# Side-chain replacements in a minibinder against RQC P-site tRNA stabilizing factor

The target is the bacterial RQC P-site tRNA stabilizing factor.

Target sequence: MRLDKFLKVSRIIKRRTLAKEVAEQGRIFINGNQAKASSNVKAGDELTIHFGQKLVTASVDSIQENAKKEEAAMMYTIIKEERVQQSEE

Starting minibinder sequence: QNYENDPFFNRDYQRELERKFKSWGRYAKTPKLKARILRRLGKIFVHRLRKAIRAGSPAVRAMLEFYSGLLRKYFGADDPLVRRVIRELERVVQ

All structures and binding effects described here are computed predictions, not laboratory measurements.

## Trial 1

What does E16D+H47R, one replacement in each of the binder's first two helices, do to the starting design?

Result: A predicted gain, and this variant becomes the parent, the design on which further replacements are made. Asp16 keeps the glutamate's contact with target Thr77 and adds Ile78, hydrogen bonding to its backbone. His47 only grazes target Gly44, whereas Arg47 bonds to the backbone of target Asp61. Binder Asp12 also gains a backbone bond, to target Glu81. Either replacement could be responsible.

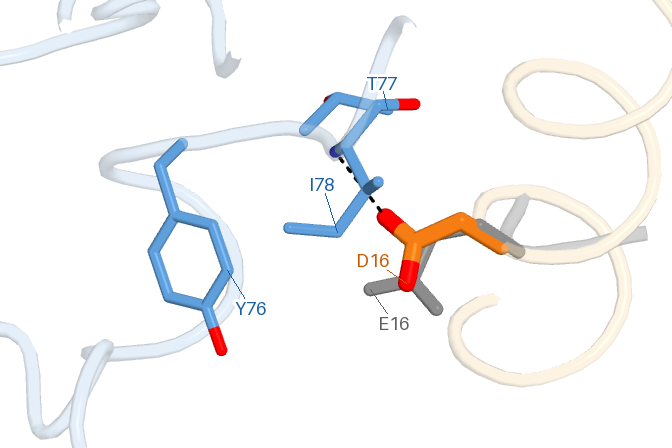
E16D beside target Tyr76, Thr77 and Ile78, with the old side chain gray, the new one orange and target residues blue. The close-ups each come from a single predicted structure, whose polar contacts are dashed; the text counts only contacts that most of the models share.

## Trial 2

How does the parent respond to S23Y+R40Y+R48W, which adds aromatic rings to helices 1 and 2?

Result: Computed binding goes down sharply, and the parent stays. Its Arg40 hydrogen bonds to target Gln64, forms a salt bridge with Glu71 and lies against Met74, while binder Ser23 and Arg48 hardly reach the target. The variant cannot be placed reliably, so crowding by the rings is only a possible explanation.

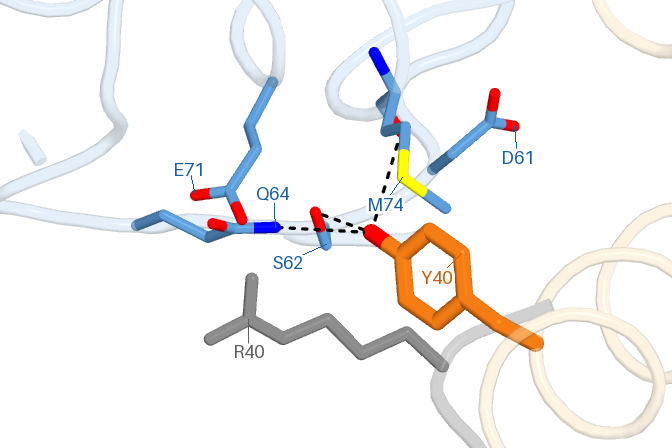
R40Y with target Asp61, Ser62, Gln64, Glu71 and Met74.

## Trial 3

What follows when three helical leucines change in L17F+L33G+L41G?

Result: A large predicted loss, so the leucines are kept. In the parent, Leu41 rests on target Met74, Leu33 brushes target Glu71, and Leu17 has no consistent partner. No dependable complex emerges for the variant. Glycine removes nonpolar surface and tends to loosen helices, so helix 2 may suffer, though Phe17 could also contribute.

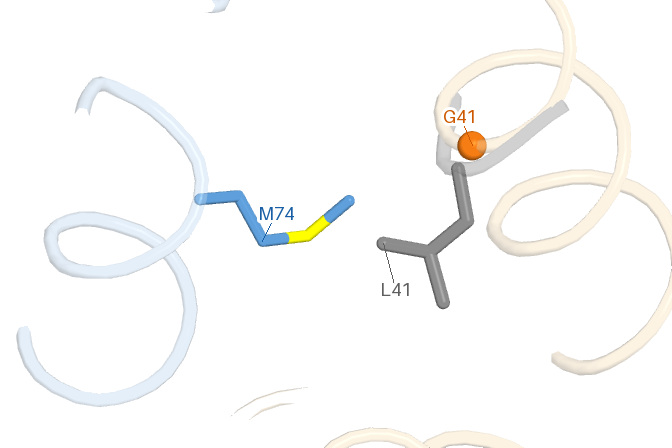
L41G next to target Met74.

## Trial 4

What is the effect of N10L, in the binder loop before helix 1?

Result: The variant is predicted to bind far more weakly and is dropped. Asn10 hydrogen bonds to the backbone of target Ile79. Leucine touches target Ile79 and Lys80, but its side chain cannot make that bond, and binder Asp16 loses contact with target Thr77. A new salt bridge from binder Arg48 to target Asp61 apparently fails to compensate.

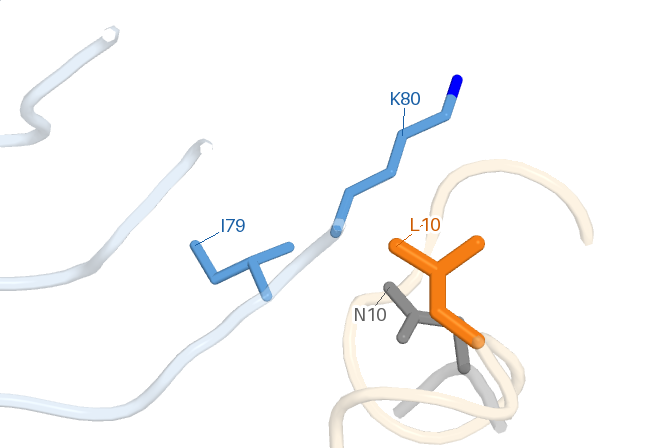
N10L with target Ile79 and Lys80.

## Trial 5

How does R40W, in helix 2, fare by itself?

Result: The predicted effect is negative, and Arg40 remains. Tryptophan lies against target Ser62, Gln64 and Met74, giving up arginine's hydrogen bond to Gln64 and salt bridge with Glu71. This trial alone cannot tell whether the cost comes from the missing polar contacts or from the bulky, rigid ring.

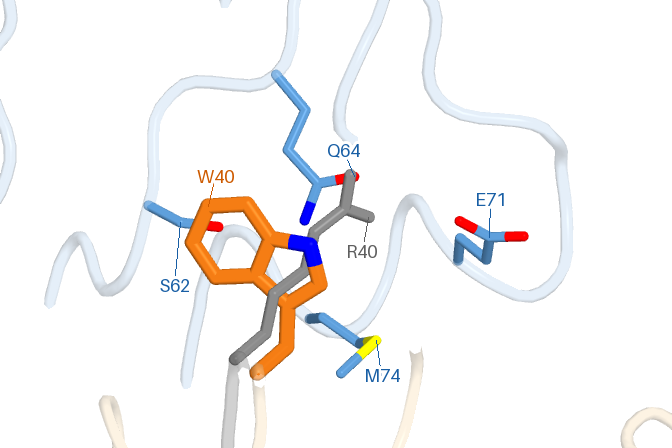
R40W among target Ser62, Gln64, Glu71 and Met74.

## Trial 6

What happens with F45Y+K51Q+D79N, which alters helix 2 and a later binder loop?

Result: Computed binding goes up, and all three replacements pass into the parent. Gln51 bonds to the backbone of target Gly44 just as lysine does, and binder positions 45 and 79 have no lasting target contact before or after. Nearby, binder Ile44 gains contact with target Ser62, and binder Arg47 with target Ala43. Helix 2 may sit more snugly, but the contacts single out no replacement as the cause.

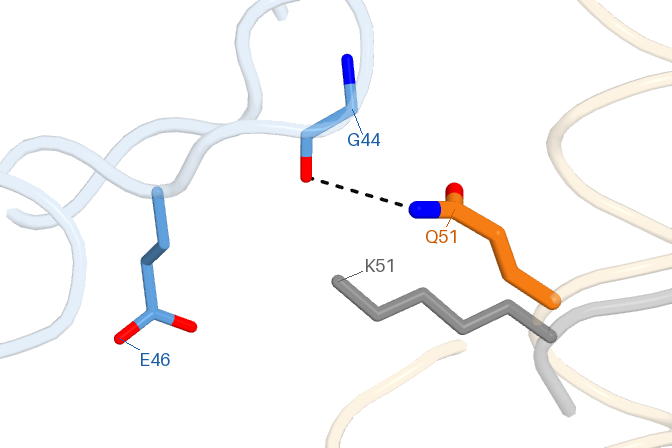
K51Q near target Gly44 and Glu46.

## Trial 7

What does N10S do in the loop before helix 1?

Result: This variant is predicted to bind more tightly and becomes the parent. Ser10 preserves the hydrogen bond to the backbone of target Ile79. Binder Tyr13 now touches that residue too, and forms a backbone-to-backbone bond with target Ile78. Serine, polar unlike leucine and smaller than asparagine, may let helix 1 settle closer to the target strand.

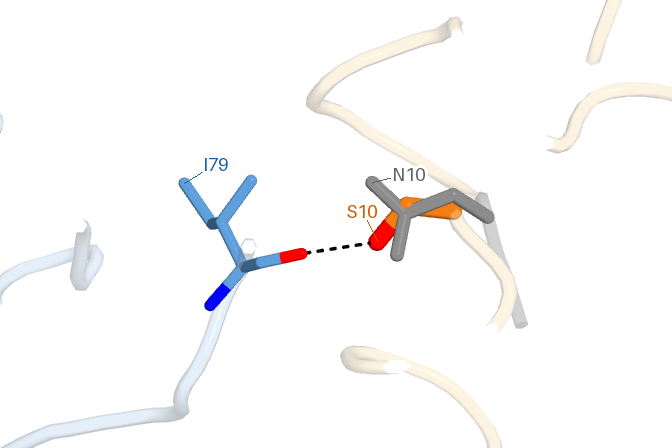
N10S beside target Ile79.

## Trial 8

How does K20T+W24Y, in helix 1, compare with the parent?

Result: The predicted effect is strongly negative, and neither replacement is kept. The parent's Lys20 lies along target Ala73 and Tyr76 and bonds to their backbones. Its Trp24 covers target Ala73 and Met74 and bonds to the Glu70 backbone. Threonine is probably too short, and tyrosine holds its hydrogen bond donor differently, but the variant's placement is too uncertain to confirm either idea.

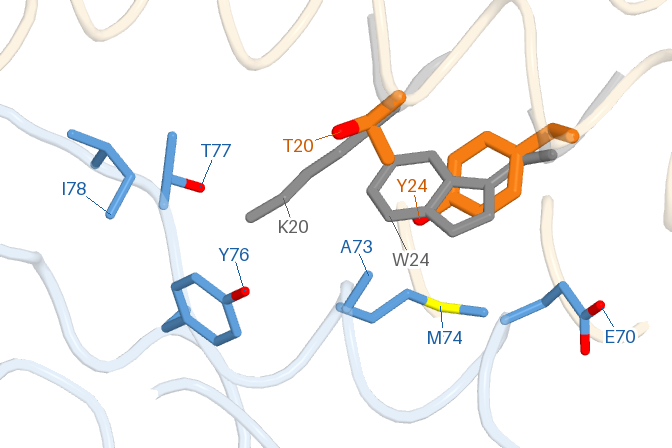
K20T+W24Y laid onto the parent's pose, with target Glu70, Ala73, Met74, Tyr76, Thr77 and Ile78.

## Trial 9

What comes of L33T+R48L, both in helix 2?

Result: A predicted loss, leaving the parent unchanged. Leu33 only skims target Glu71, and Thr33 has no regular contact. Binder position 48 stays marginal, shifting from target Ser59 and Ile79 to Asp61. The cost may be indirect: binder Tyr13, Ile44 and Gln51 lose their links to target Ile79, Met74 and Gly44, respectively, and binder Arg36 approaches the similarly charged target Lys68.

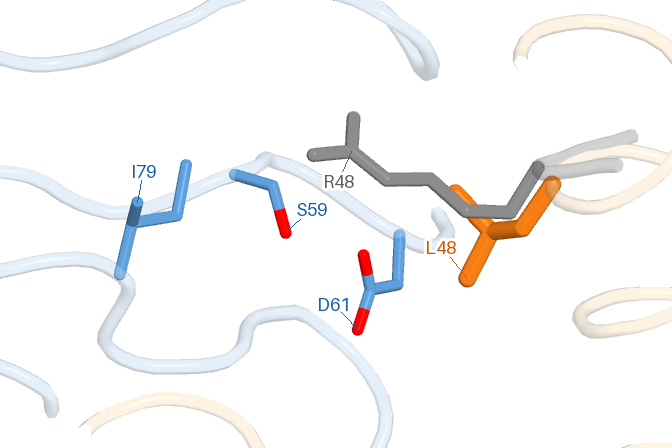
R48L with target Ser59, Asp61 and Ile79.

## Trial 10

What if D16M puts a long, nonpolar side chain on helix 1?

Result: Computed binding goes down steeply, so Asp16 stays. Methionine spreads over target Tyr76, Thr77 and Ile78 but lacks aspartate's bond to the Ile78 backbone. Binder Tyr13 loses its hold on target Ile78 and Ile79, and binder Leu17 loses the contact it now has with target Thr77. Aspartate's bond seems to help align this whole stretch.

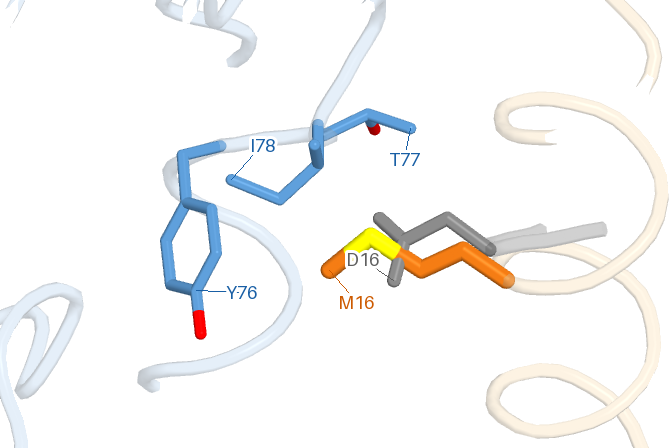
D16M against target Tyr76, Thr77 and Ile78.

## Trial 11

How does the short, branched side chain of D16V behave at that position?

Result: The design is predicted to bind more weakly and is set aside. Valine scarcely reaches target Thr77 and Ile78 and offers no side-chain hydrogen bond. Binder Asp12 and Tyr13 lose their bonds to the target backbone, and binder Leu17 leaves target Thr77. Together with the glutamate and methionine results, this suggests that position 16 needs both short length and polarity.

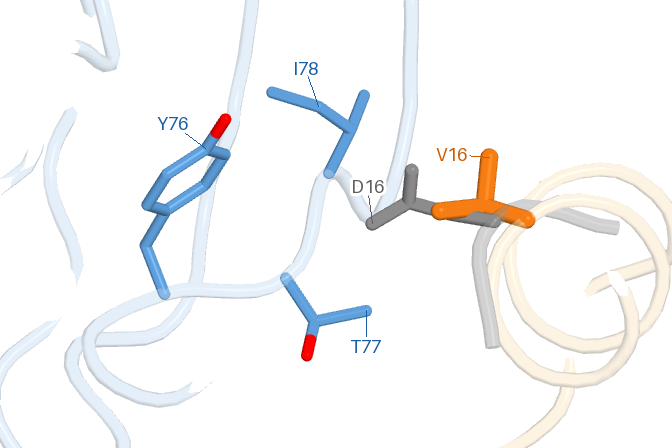
D16V with target Tyr76, Thr77 and Ile78.

## Trial 12

What does R40N, a smaller and neutral replacement in helix 2, do?

Result: Computed binding is essentially unchanged, and the parent is retained. Asn40 still touches target Met74 but loses the links to Gln64 and Glu71. Those polar contacts therefore appear to add little, perhaps because water competes for them, and bulk becomes the likelier reason for the predicted loss with tryptophan.

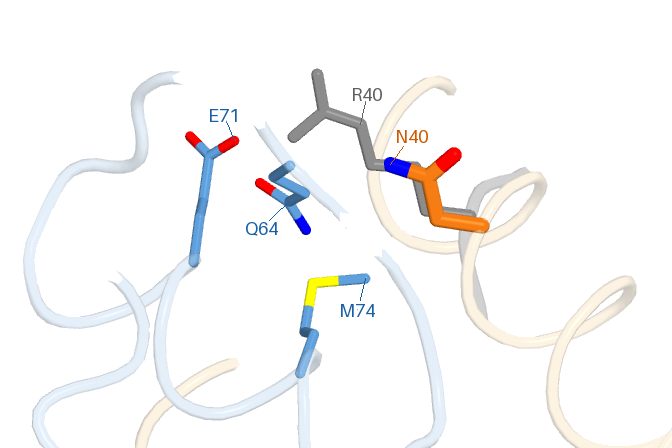
R40N near target Gln64, Glu71 and Met74.

## Trial 13

What is the outcome of Y13I+W24F+R40I, which puts purely nonpolar side chains at three interface positions?

Result: There is a large predicted loss, and the parent stands. Ile13 still meets target Thr77 and Ile79 but lacks the backbone bond to Ile78. Phe24 stays on target Ala73 and Met74 but cannot donate tryptophan's bond to Glu70. Ile40 keeps only target Met74. Binder Arg48 gains bonds to target Ser59 and Asp61, while binder Asp16 and Gln51 lose target Thr77 and Gly44, respectively. This trial cannot apportion the cost.

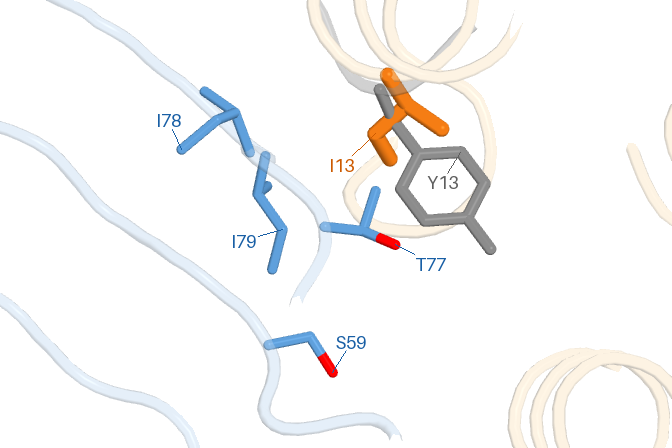
Y13I with target Ser59, Thr77, Ile78 and Ile79.

## Trial 14

What happens when R40I is made alone?

Result: The predicted effect is about neutral, so Arg40 stays. Like asparagine, isoleucine keeps target Met74 and gives up Gln64 and Glu71. The preceding trial's predicted loss thus probably arises at binder position 13, position 24 or both.

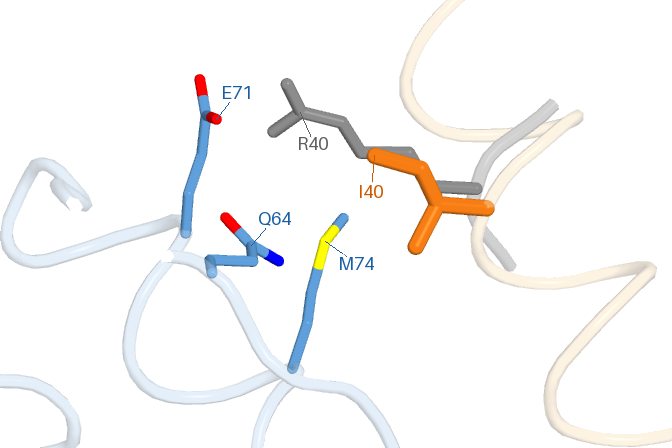
R40I beside target Gln64, Glu71 and Met74.

## Trial 15

How does the design take Y13K+R36P+I44A, spread over helices 1 and 2?

Result: It is predicted to bind much more weakly and is discarded. In the parent, Tyr13 lies along target Thr77 to Ile79, Arg36 forms a salt bridge with target Glu71, and Ile44 sits against target Asp61, Ser62 and Met74. The variant has no trustworthy binding geometry. Losing the ring, disrupting helix 2 with proline and shrinking Ile44 are all plausible causes.

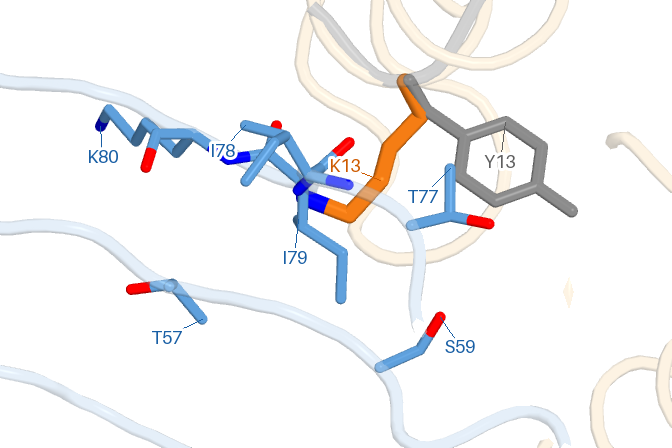
Y13K laid onto the parent's pose, with target Thr57, Ser59, Thr77, Ile78, Ile79 and Lys80.

## Trial 16

What does Y13H+W24N, with smaller polar side chains on helix 1, produce?

Result: A strongly negative predicted effect, and the parent is kept. His13 retains target Thr77 but not Ile78 or Ile79. Asn24 makes only glancing contact with target Glu70 and Met74. Binder Tyr27 also lets go of target Glu71, and binder Asp16 of target Thr77. The larger rings may be needed to seat the helix, although their roles are not separated here.

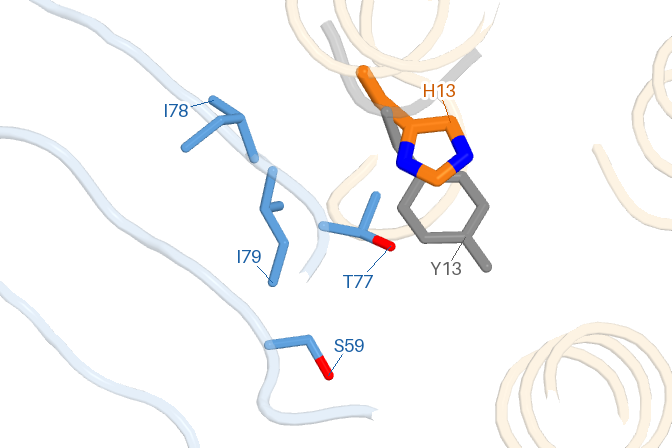
Y13H near target Ser59, Thr77, Ile78 and Ile79.

## Trial 17

What is the effect of L17Y, in the middle of helix 1?

Result: Computed binding goes down a long way, and Leu17 remains. Both side chains touch target Thr77, so the contacts do not explain the difference. A larger ring may fit poorly here, which would also be consistent with the variant containing Phe17 in trial 3.

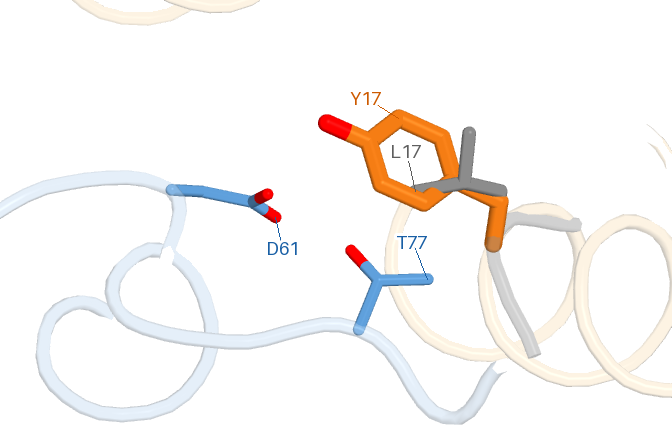
L17Y with target Asp61 and Thr77.

## Trial 18

What happens when Y13E+D16L moves a negative charge about one turn along helix 1?

Result: The predicted loss is large, and neither replacement is adopted. Glu13 keeps only target Thr77, and Leu16 only target Ile78. Neither position bonds to the Ile78 backbone any longer, and binder Lys20 no longer lies against target Tyr76. A carboxylate appears useful here for its exact placement more than for its charge.

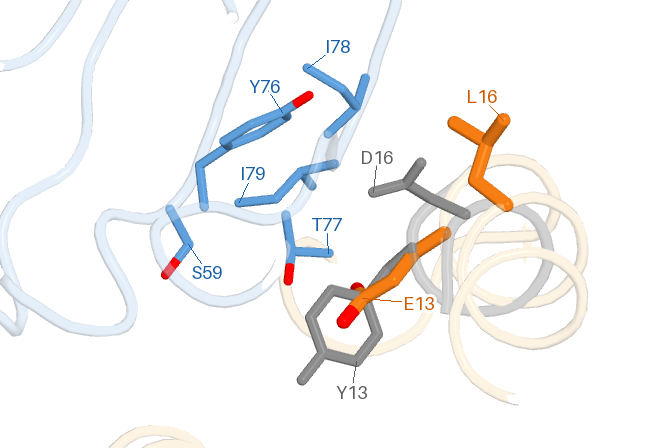
Y13E+D16L with target Ser59, Tyr76, Thr77, Ile78 and Ile79.

## The final design and what the target favors

The best design is the parent established in trial 7, carrying N10S+E16D+F45Y+H47R+K51Q+D79N. It is predicted to bind far more tightly than the starting design, and its interface is modelled with confidence.

Final sequence: QNYENDPFFSRDYQRDLERKFKSWGRYAKTPKLKARILRRLGKIYVRRLRQAIRAGSPAVRAMLEFYSGLLRKYFGADNPLVRRVIRELERVVQ

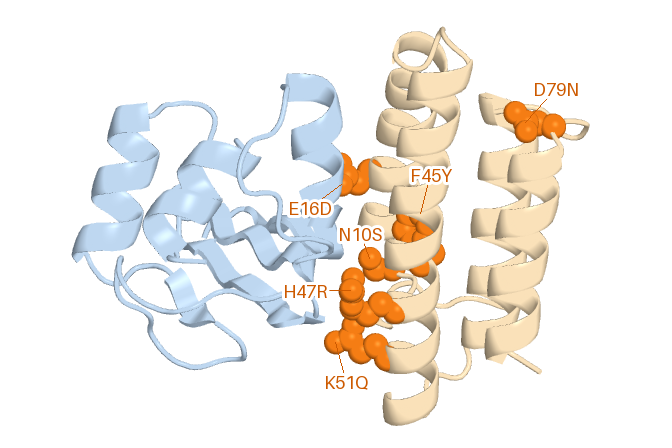
The whole final complex, with the target pale blue, the binder pale orange and side chains that differ from the start as orange spheres.

The predictions favor a binder that hydrogen bonds to the target's exposed backbone, especially the strand from Tyr76 to Glu81. Short polar side chains suit binder positions 10 and 16, where serine and aspartate do best among those tried. Binder Asp12 and Lys20 extend this bonding, while Tyr13 and Leu17 cover the strand's side chains. Binder Arg47 and Gln51 reach the backbone at target Asp61 and Gly44, although neither is tested alone.

Around target Ala73 and Met74, the favored design supplies nonpolar surface through Trp24, Leu41 and Ile44, with the tryptophan also bonding to the backbone of target Glu70. Support for these residues, as for binder Tyr13 and Lys20, comes from combined replacements. Binder position 40 is more tolerant, accepting arginine, asparagine or isoleucine about equally.

The predictions disfavor nonpolar side chains at binder positions 10 and 16, bulky rings at 17 and 40, and combinations that replace Tyr13 or Trp24 or put glycine or proline into helix 2.